Scientist: The starting design is an 89-residue minibinder: LRRFSKRRLWLLEVAREPDPVQMIPAYAHILGILKKRAERYAGDPAVRELLRHIDRVMRSVDRLDERGTPEDAATVERDLRELLEVMAR

Its target is a HicB-like antitoxin domain-containing protein from Thermaceae: MKRRYWVRVYEDPEEPGVWLAEVPAVPGVHSDGDTREEAIGNVLEALEGMLDALKRQGLPIPEPDGEWVEVEVNAA

A model of the two together, with the target as the first chain:
């Protein structure tokens, strides 16, 4: 069965060239990489490990985030 | 040690979760990537001290994973607090 989770991926402001990734719906799922694609692949591995551990412990699998929408605001 | 500040924030987030046994996979992953990043700078004495603290937490997390006792959880909390203090220097 496939589940869909959103991944937030961005370049580390403290270390240019290092990419950070996280899965906001699942607490504790973070990773990094030397490319955007590496960070995404690594965070997928971290996510799979966490979901497997939750299953083994009989704990609830966090719901995937719903819909992400882009909004525009006036910011100074 | 500012270059590791995001990994420090990740560890703080994980530490807020009430069940450390549930969070073992997060600790193991984050400490592993932190160790790999820190090893790149092992010529710096401050980073060598950081690496010693990373290893200590990794060992206490391994014991918690193996035994699951409240004492092992308390050891993880203590070792993690010390690591987080080093990372803030």

How do they sit together?

Colleague: The binder's first two helices lie against the target's strand residues Leu20 and His30 to Asp32, nearby acidic loops, and the helix carrying Met50. All structures and binding effects here are computed predictions, not measurements.

Scientist: Binder Arg7 forms salt bridges with target Asp12 and Asp32, and Tyr41 hydrogen-bonds to target Glu15. Would p.Arg7Glu with p.Tyr41Lys bind better or worse?

Colleague: Far worse, by prediction, with no reliable pose. Glutamate facing two aspartates probably repels them, though either replacement could contribute.

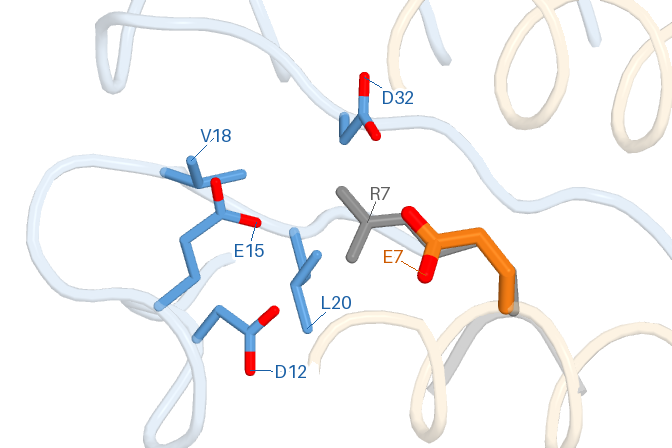
p.Arg7Glu overlaid on the earlier pose near target Asp12 and Asp32, with the old side chain gray, the new orange and the target blue. Here and below, any dashes link polar atoms that lie close in one sampled model; the text goes by what most predictions agree on, which may be fewer bonds.

Scientist: Could p.Arg7Ser alone, at those same salt bridges, weaken the interaction?

Colleague: Yes, it likely weakens it greatly. Again no dependable pose emerges, so losing arginine's charge and reach seems enough, even without repulsion.

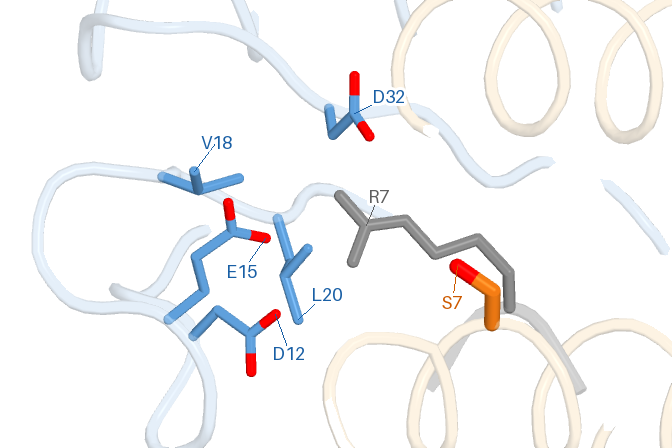
p.Arg7Ser overlaid on the earlier pose near target Asp12 and Asp32.

Scientist: Arg40 pairs with target Asp34. Tell me where p.Arg40Lys leaves binding.

Colleague: Predicted binding looks about equal. Lysine only grazes Asp34, so keeping a positive charge may suffice, or this bridge matters little.

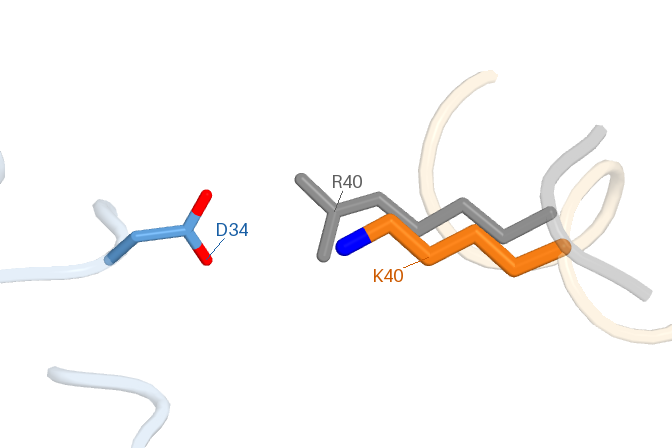
p.Arg40Lys beside target Asp34.

Scientist: Glu13 hydrogen-bonds to and rests against target His30, while Pro25 contacts target Met50 and Ala53. Is p.Glu13Ser with p.Pro25Ser harmful or helpful?

Colleague: Harmful, in the model. Ser13 makes no lasting contact, and Ser25 just brushes target Gly49 and Met50. Lost hydrogen bonding and lost nonpolar packing could both matter.

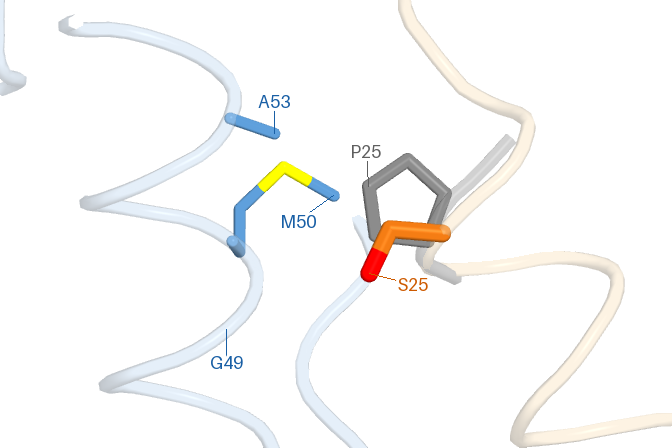
p.Pro25Ser near target Gly49, Met50 and Ala53.

Scientist: Ala26 sits against target Gly28. How would you rate p.Ala26Leu for affinity?

Colleague: Negative, most likely. Leucine adds target Val29 and Met50, and binder Glu13 and Val14 gain contacts with Gly28. Those gains don't explain the decline; perhaps the spot is too tight for leucine.

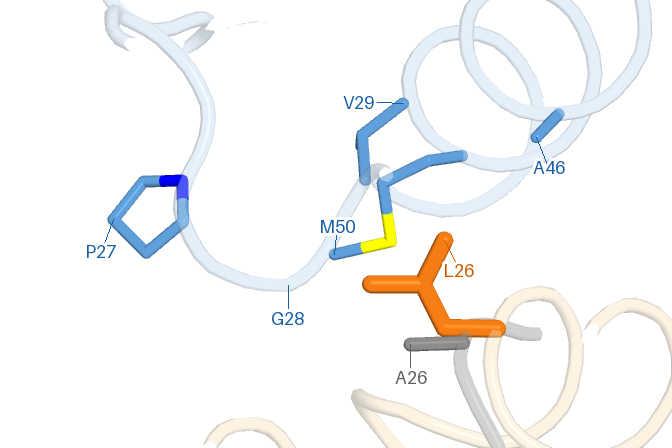
p.Ala26Leu near target Gly28, Val29 and Met50.

Scientist: Lys6 touches target Pro13 and Leu20. Trp10 covers target Leu20, His30 and Ser31, hydrogen-bonding to His30. Would p.Lys6Trp with p.Trp10Tyr bind better or worse?

Colleague: Far worse is the prediction, with no trustworthy pose. Tyrosine may cover the strands less well, or tryptophan may crowd position 6.

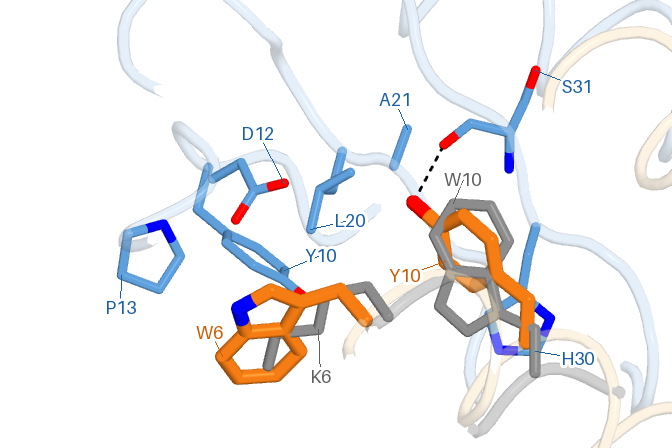
p.Lys6Trp and p.Trp10Tyr near target Pro13, Leu20, His30 and Ser31.

Scientist: Ser5 grazes target Glu14, and Val76, in the fourth helix, has no regular target contact. Could p.Ser5Arg with p.Val76Phe weaken the interaction?

Colleague: Unlikely; it is predicted to strengthen it, and this variant becomes the template. Arg5 forms a salt bridge with Glu14, while Phe76 stays off the interface. The bridge is a plausible cause, but an indirect effect of phenylalanine is possible.

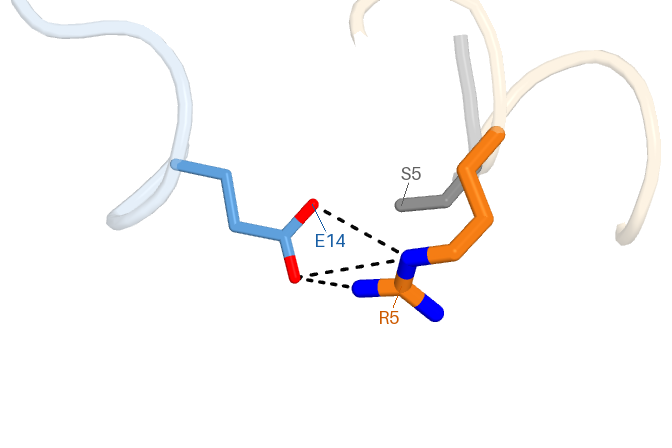
p.Ser5Arg beside target Glu14.

Scientist: Val21 lightly touches target Gln57. Does p.Val21His leave binding better or worse than the template?

Colleague: Neither; computed binding is about level, so valine stays. His21 makes a backbone hydrogen bond to Gln57, and Tyr41 regains its bond to target Glu15, apparently to little effect.

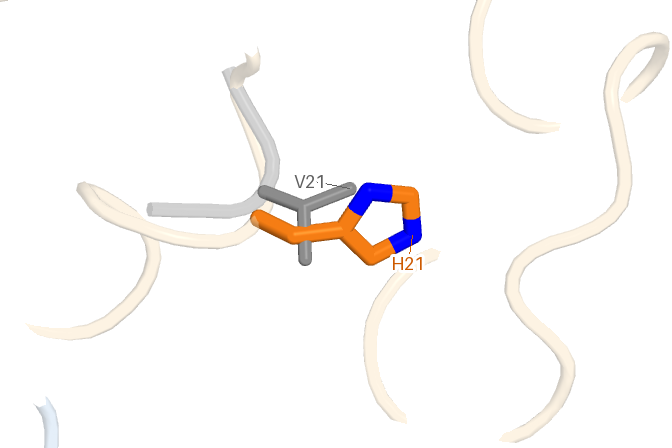
p.Val21His, with no target residue close enough to be drawn.

Scientist: In the template, Trp10 lies across target Leu20, His30 and Ser31, and Tyr41 only skims target Glu15. Is p.Trp10Asn with p.Tyr41Arg harmful or helpful?

Colleague: Very harmful, by prediction. Asn10 keeps only His30, hydrogen-bonding to it. Arg41 bridges to Glu15 and Arg7 regains target Asp12, but Arg5 loses Glu14, and Lys6 approaches the like-charged target Arg8. The new polar contacts probably cannot replace tryptophan's broad ring.

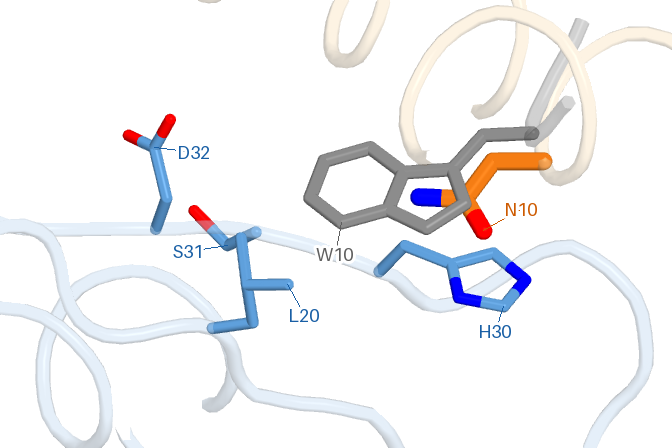
p.Trp10Asn near target Leu20, His30 and Ser31.

Scientist: Ile33 rests on target Ser31. How does p.Ile33Val rate for affinity?

Colleague: Positive, most likely, and it becomes the template. Valine lightly touches target Ser31 and Asp32, and Tyr41 hydrogen-bonds to target Glu15. A smaller side chain may let the helix settle better, though the contacts don't establish that.

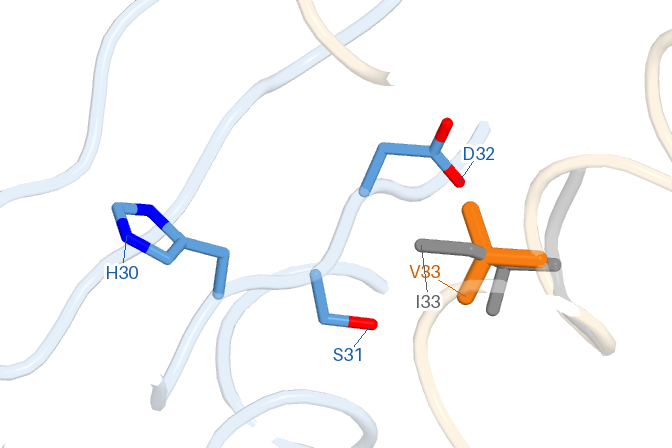
p.Ile33Val near target His30, Ser31 and Asp32.

Scientist: Arg7 now bridges to target Asp32, and Arg40 to target Asp34. Would p.Arg7Gln with p.Arg40His bind better or worse?

Colleague: Far worse than the template, in the model. Gln7 scarcely reaches Asp32, and His40 has no stable contact. Binder Arg37 picks up target Glu15 but loses Val18, Gly33 and Asp34. Removing two positive charges probably unsettles this acidic patch.

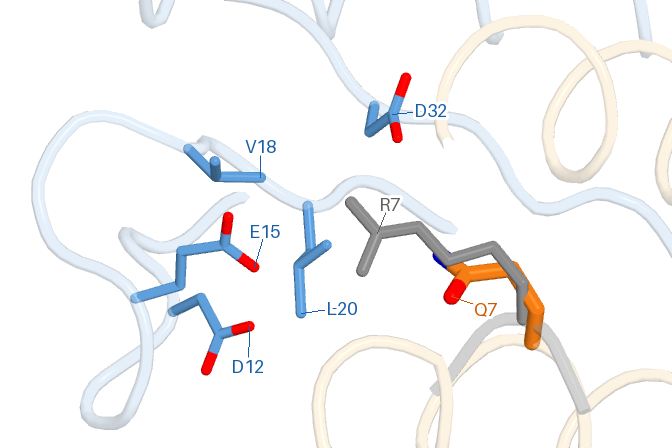
p.Arg7Gln near target Asp12 and Asp32.

Scientist: Val33 brushes target Ser31 and Asp32, and Phe76 lies off the interface. Could p.Val33Pro with p.Phe76Val weaken the interaction?

Colleague: Yes, a large weakening is expected. Those positions' contacts look unchanged, and Gln22 gains target Leu54, but binder His29 loses its hydrogen bond and packing with Ser31. Proline lacks the backbone hydrogen a helix needs and may distort it, though losing Phe76 could also count.

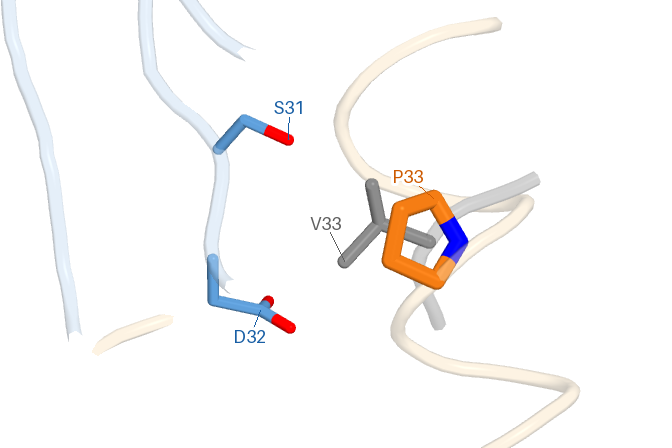
p.Val33Pro near target Ser31 and Asp32.

Scientist: Trp10 covers target Leu20, His30 and Ser31, with a hydrogen bond to His30, and Arg40 pairs with target Asp34. Where does p.Trp10Thr with p.Arg40Tyr leave binding?

Colleague: Much worse, by prediction, and no convincing pose emerges. Every variant lacking Trp10 has fared badly, suggesting its large ring matters, although each carried a second replacement.

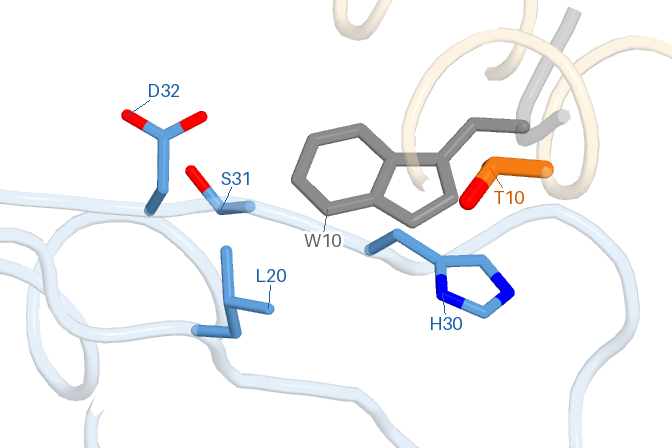
p.Trp10Thr near target Leu20, His30 and Ser31.

Scientist: Arg7 pairs with target Asp32, while Glu77 has no consistent target contact. Is p.Arg7Ile with p.Glu77Arg harmful or helpful?

Colleague: Harmful, as modelled. Neither new residue holds the target, and Arg37 loses its hydrogen bond to the backbone of target Gly33. Isoleucine cannot pair with aspartate, and a distant arginine apparently doesn't compensate.

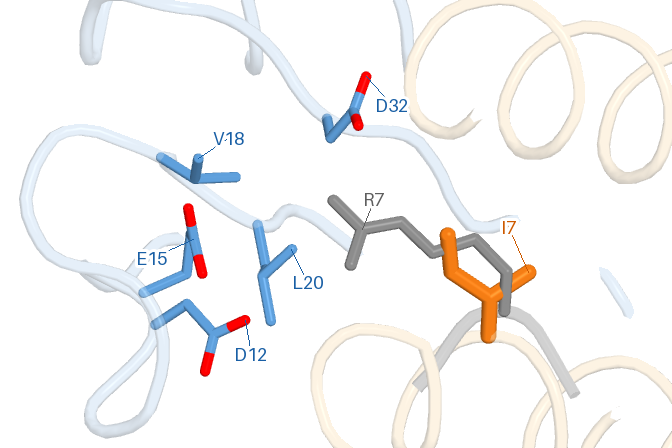
p.Arg7Ile near target Asp12 and Asp32.

Scientist: Glu13 rests against target His30 and hydrogen-bonds to both it and the backbone of target Gly28. How would you rate p.Glu13Thr for affinity?

Colleague: Negative, most likely. Threonine keeps none of those contacts. Like serine earlier, it is probably too short to reach.

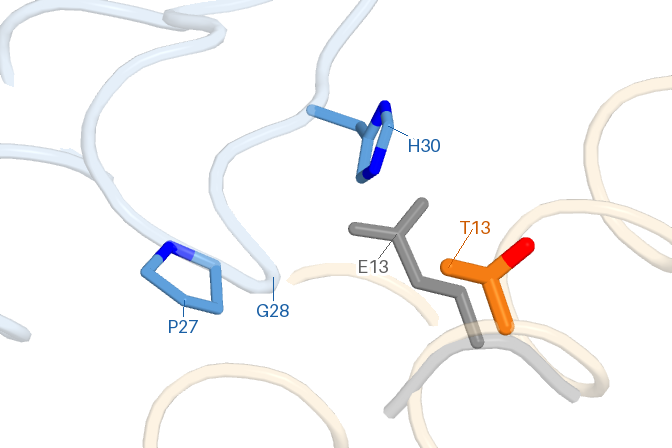
p.Glu13Thr near target Gly28 and His30.

Scientist: Lys6 contacts target Leu20, and Gln22 contacts target Leu59. Would p.Lys6Tyr with p.Gln22Lys bind better or worse?

Colleague: Better, by prediction, so both are kept. Tyr6 spreads across target Pro13, Glu14 and Leu20, Lys22 retains Leu59, and binder Arg2 comes to rest on Glu14. The ring's wider coverage may explain the gain, but neither replacement was tried alone.

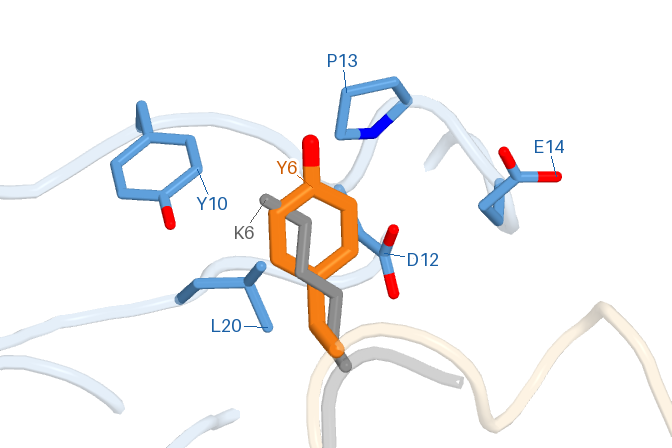
p.Lys6Tyr near target Pro13, Glu14 and Leu20.

Scientist: Which design is best overall?

Colleague: That variant, which carries p.Ser5Arg, p.Lys6Tyr, p.Gln22Lys, p.Ile33Val and p.Val76Phe. It has a confidently modelled interface and is predicted to bind far better than the start. Its sequence is: LRRFRYRRLWLLEVAREPDPVKMIPAYAHILGVLKKRAERYAGDPAVRELLRHIDRVMRSVDRLDERGTPEDAATFERDLRELLEVMAR

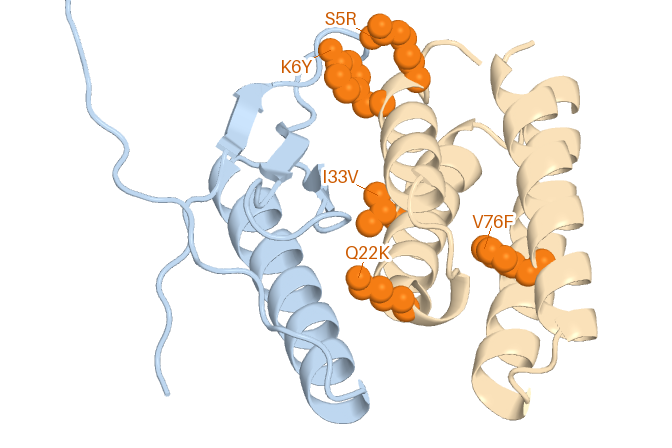
The final complex, target pale blue and binder pale orange, with side chains that differ from the start as orange spheres.

Scientist: What does this target want from a binder?

Colleague: The predictions favor positive charge facing its aspartates: above all Arg7, toward Asp12 and Asp32, with Arg37 alongside and arginine or lysine at 40. They favor broad rings over target Leu20, namely Trp10 and probably Tyr6, and a long hydrogen-bonding Glu13 reaching target His30 and Gly28.

On the binder's second helix, compact Ala26 and Val33 are preferred, with His29 on target Ser31, and Met23 and Pro25 against target Met50. Arg5 and Phe76 helped as a pair, though neither holds a steady contact in the final model.

The predictions argue against neutral or acidic residues at 7, short ones at 13 and bulk at 26, and, less certainly, against smaller residues at 10 or proline at 33.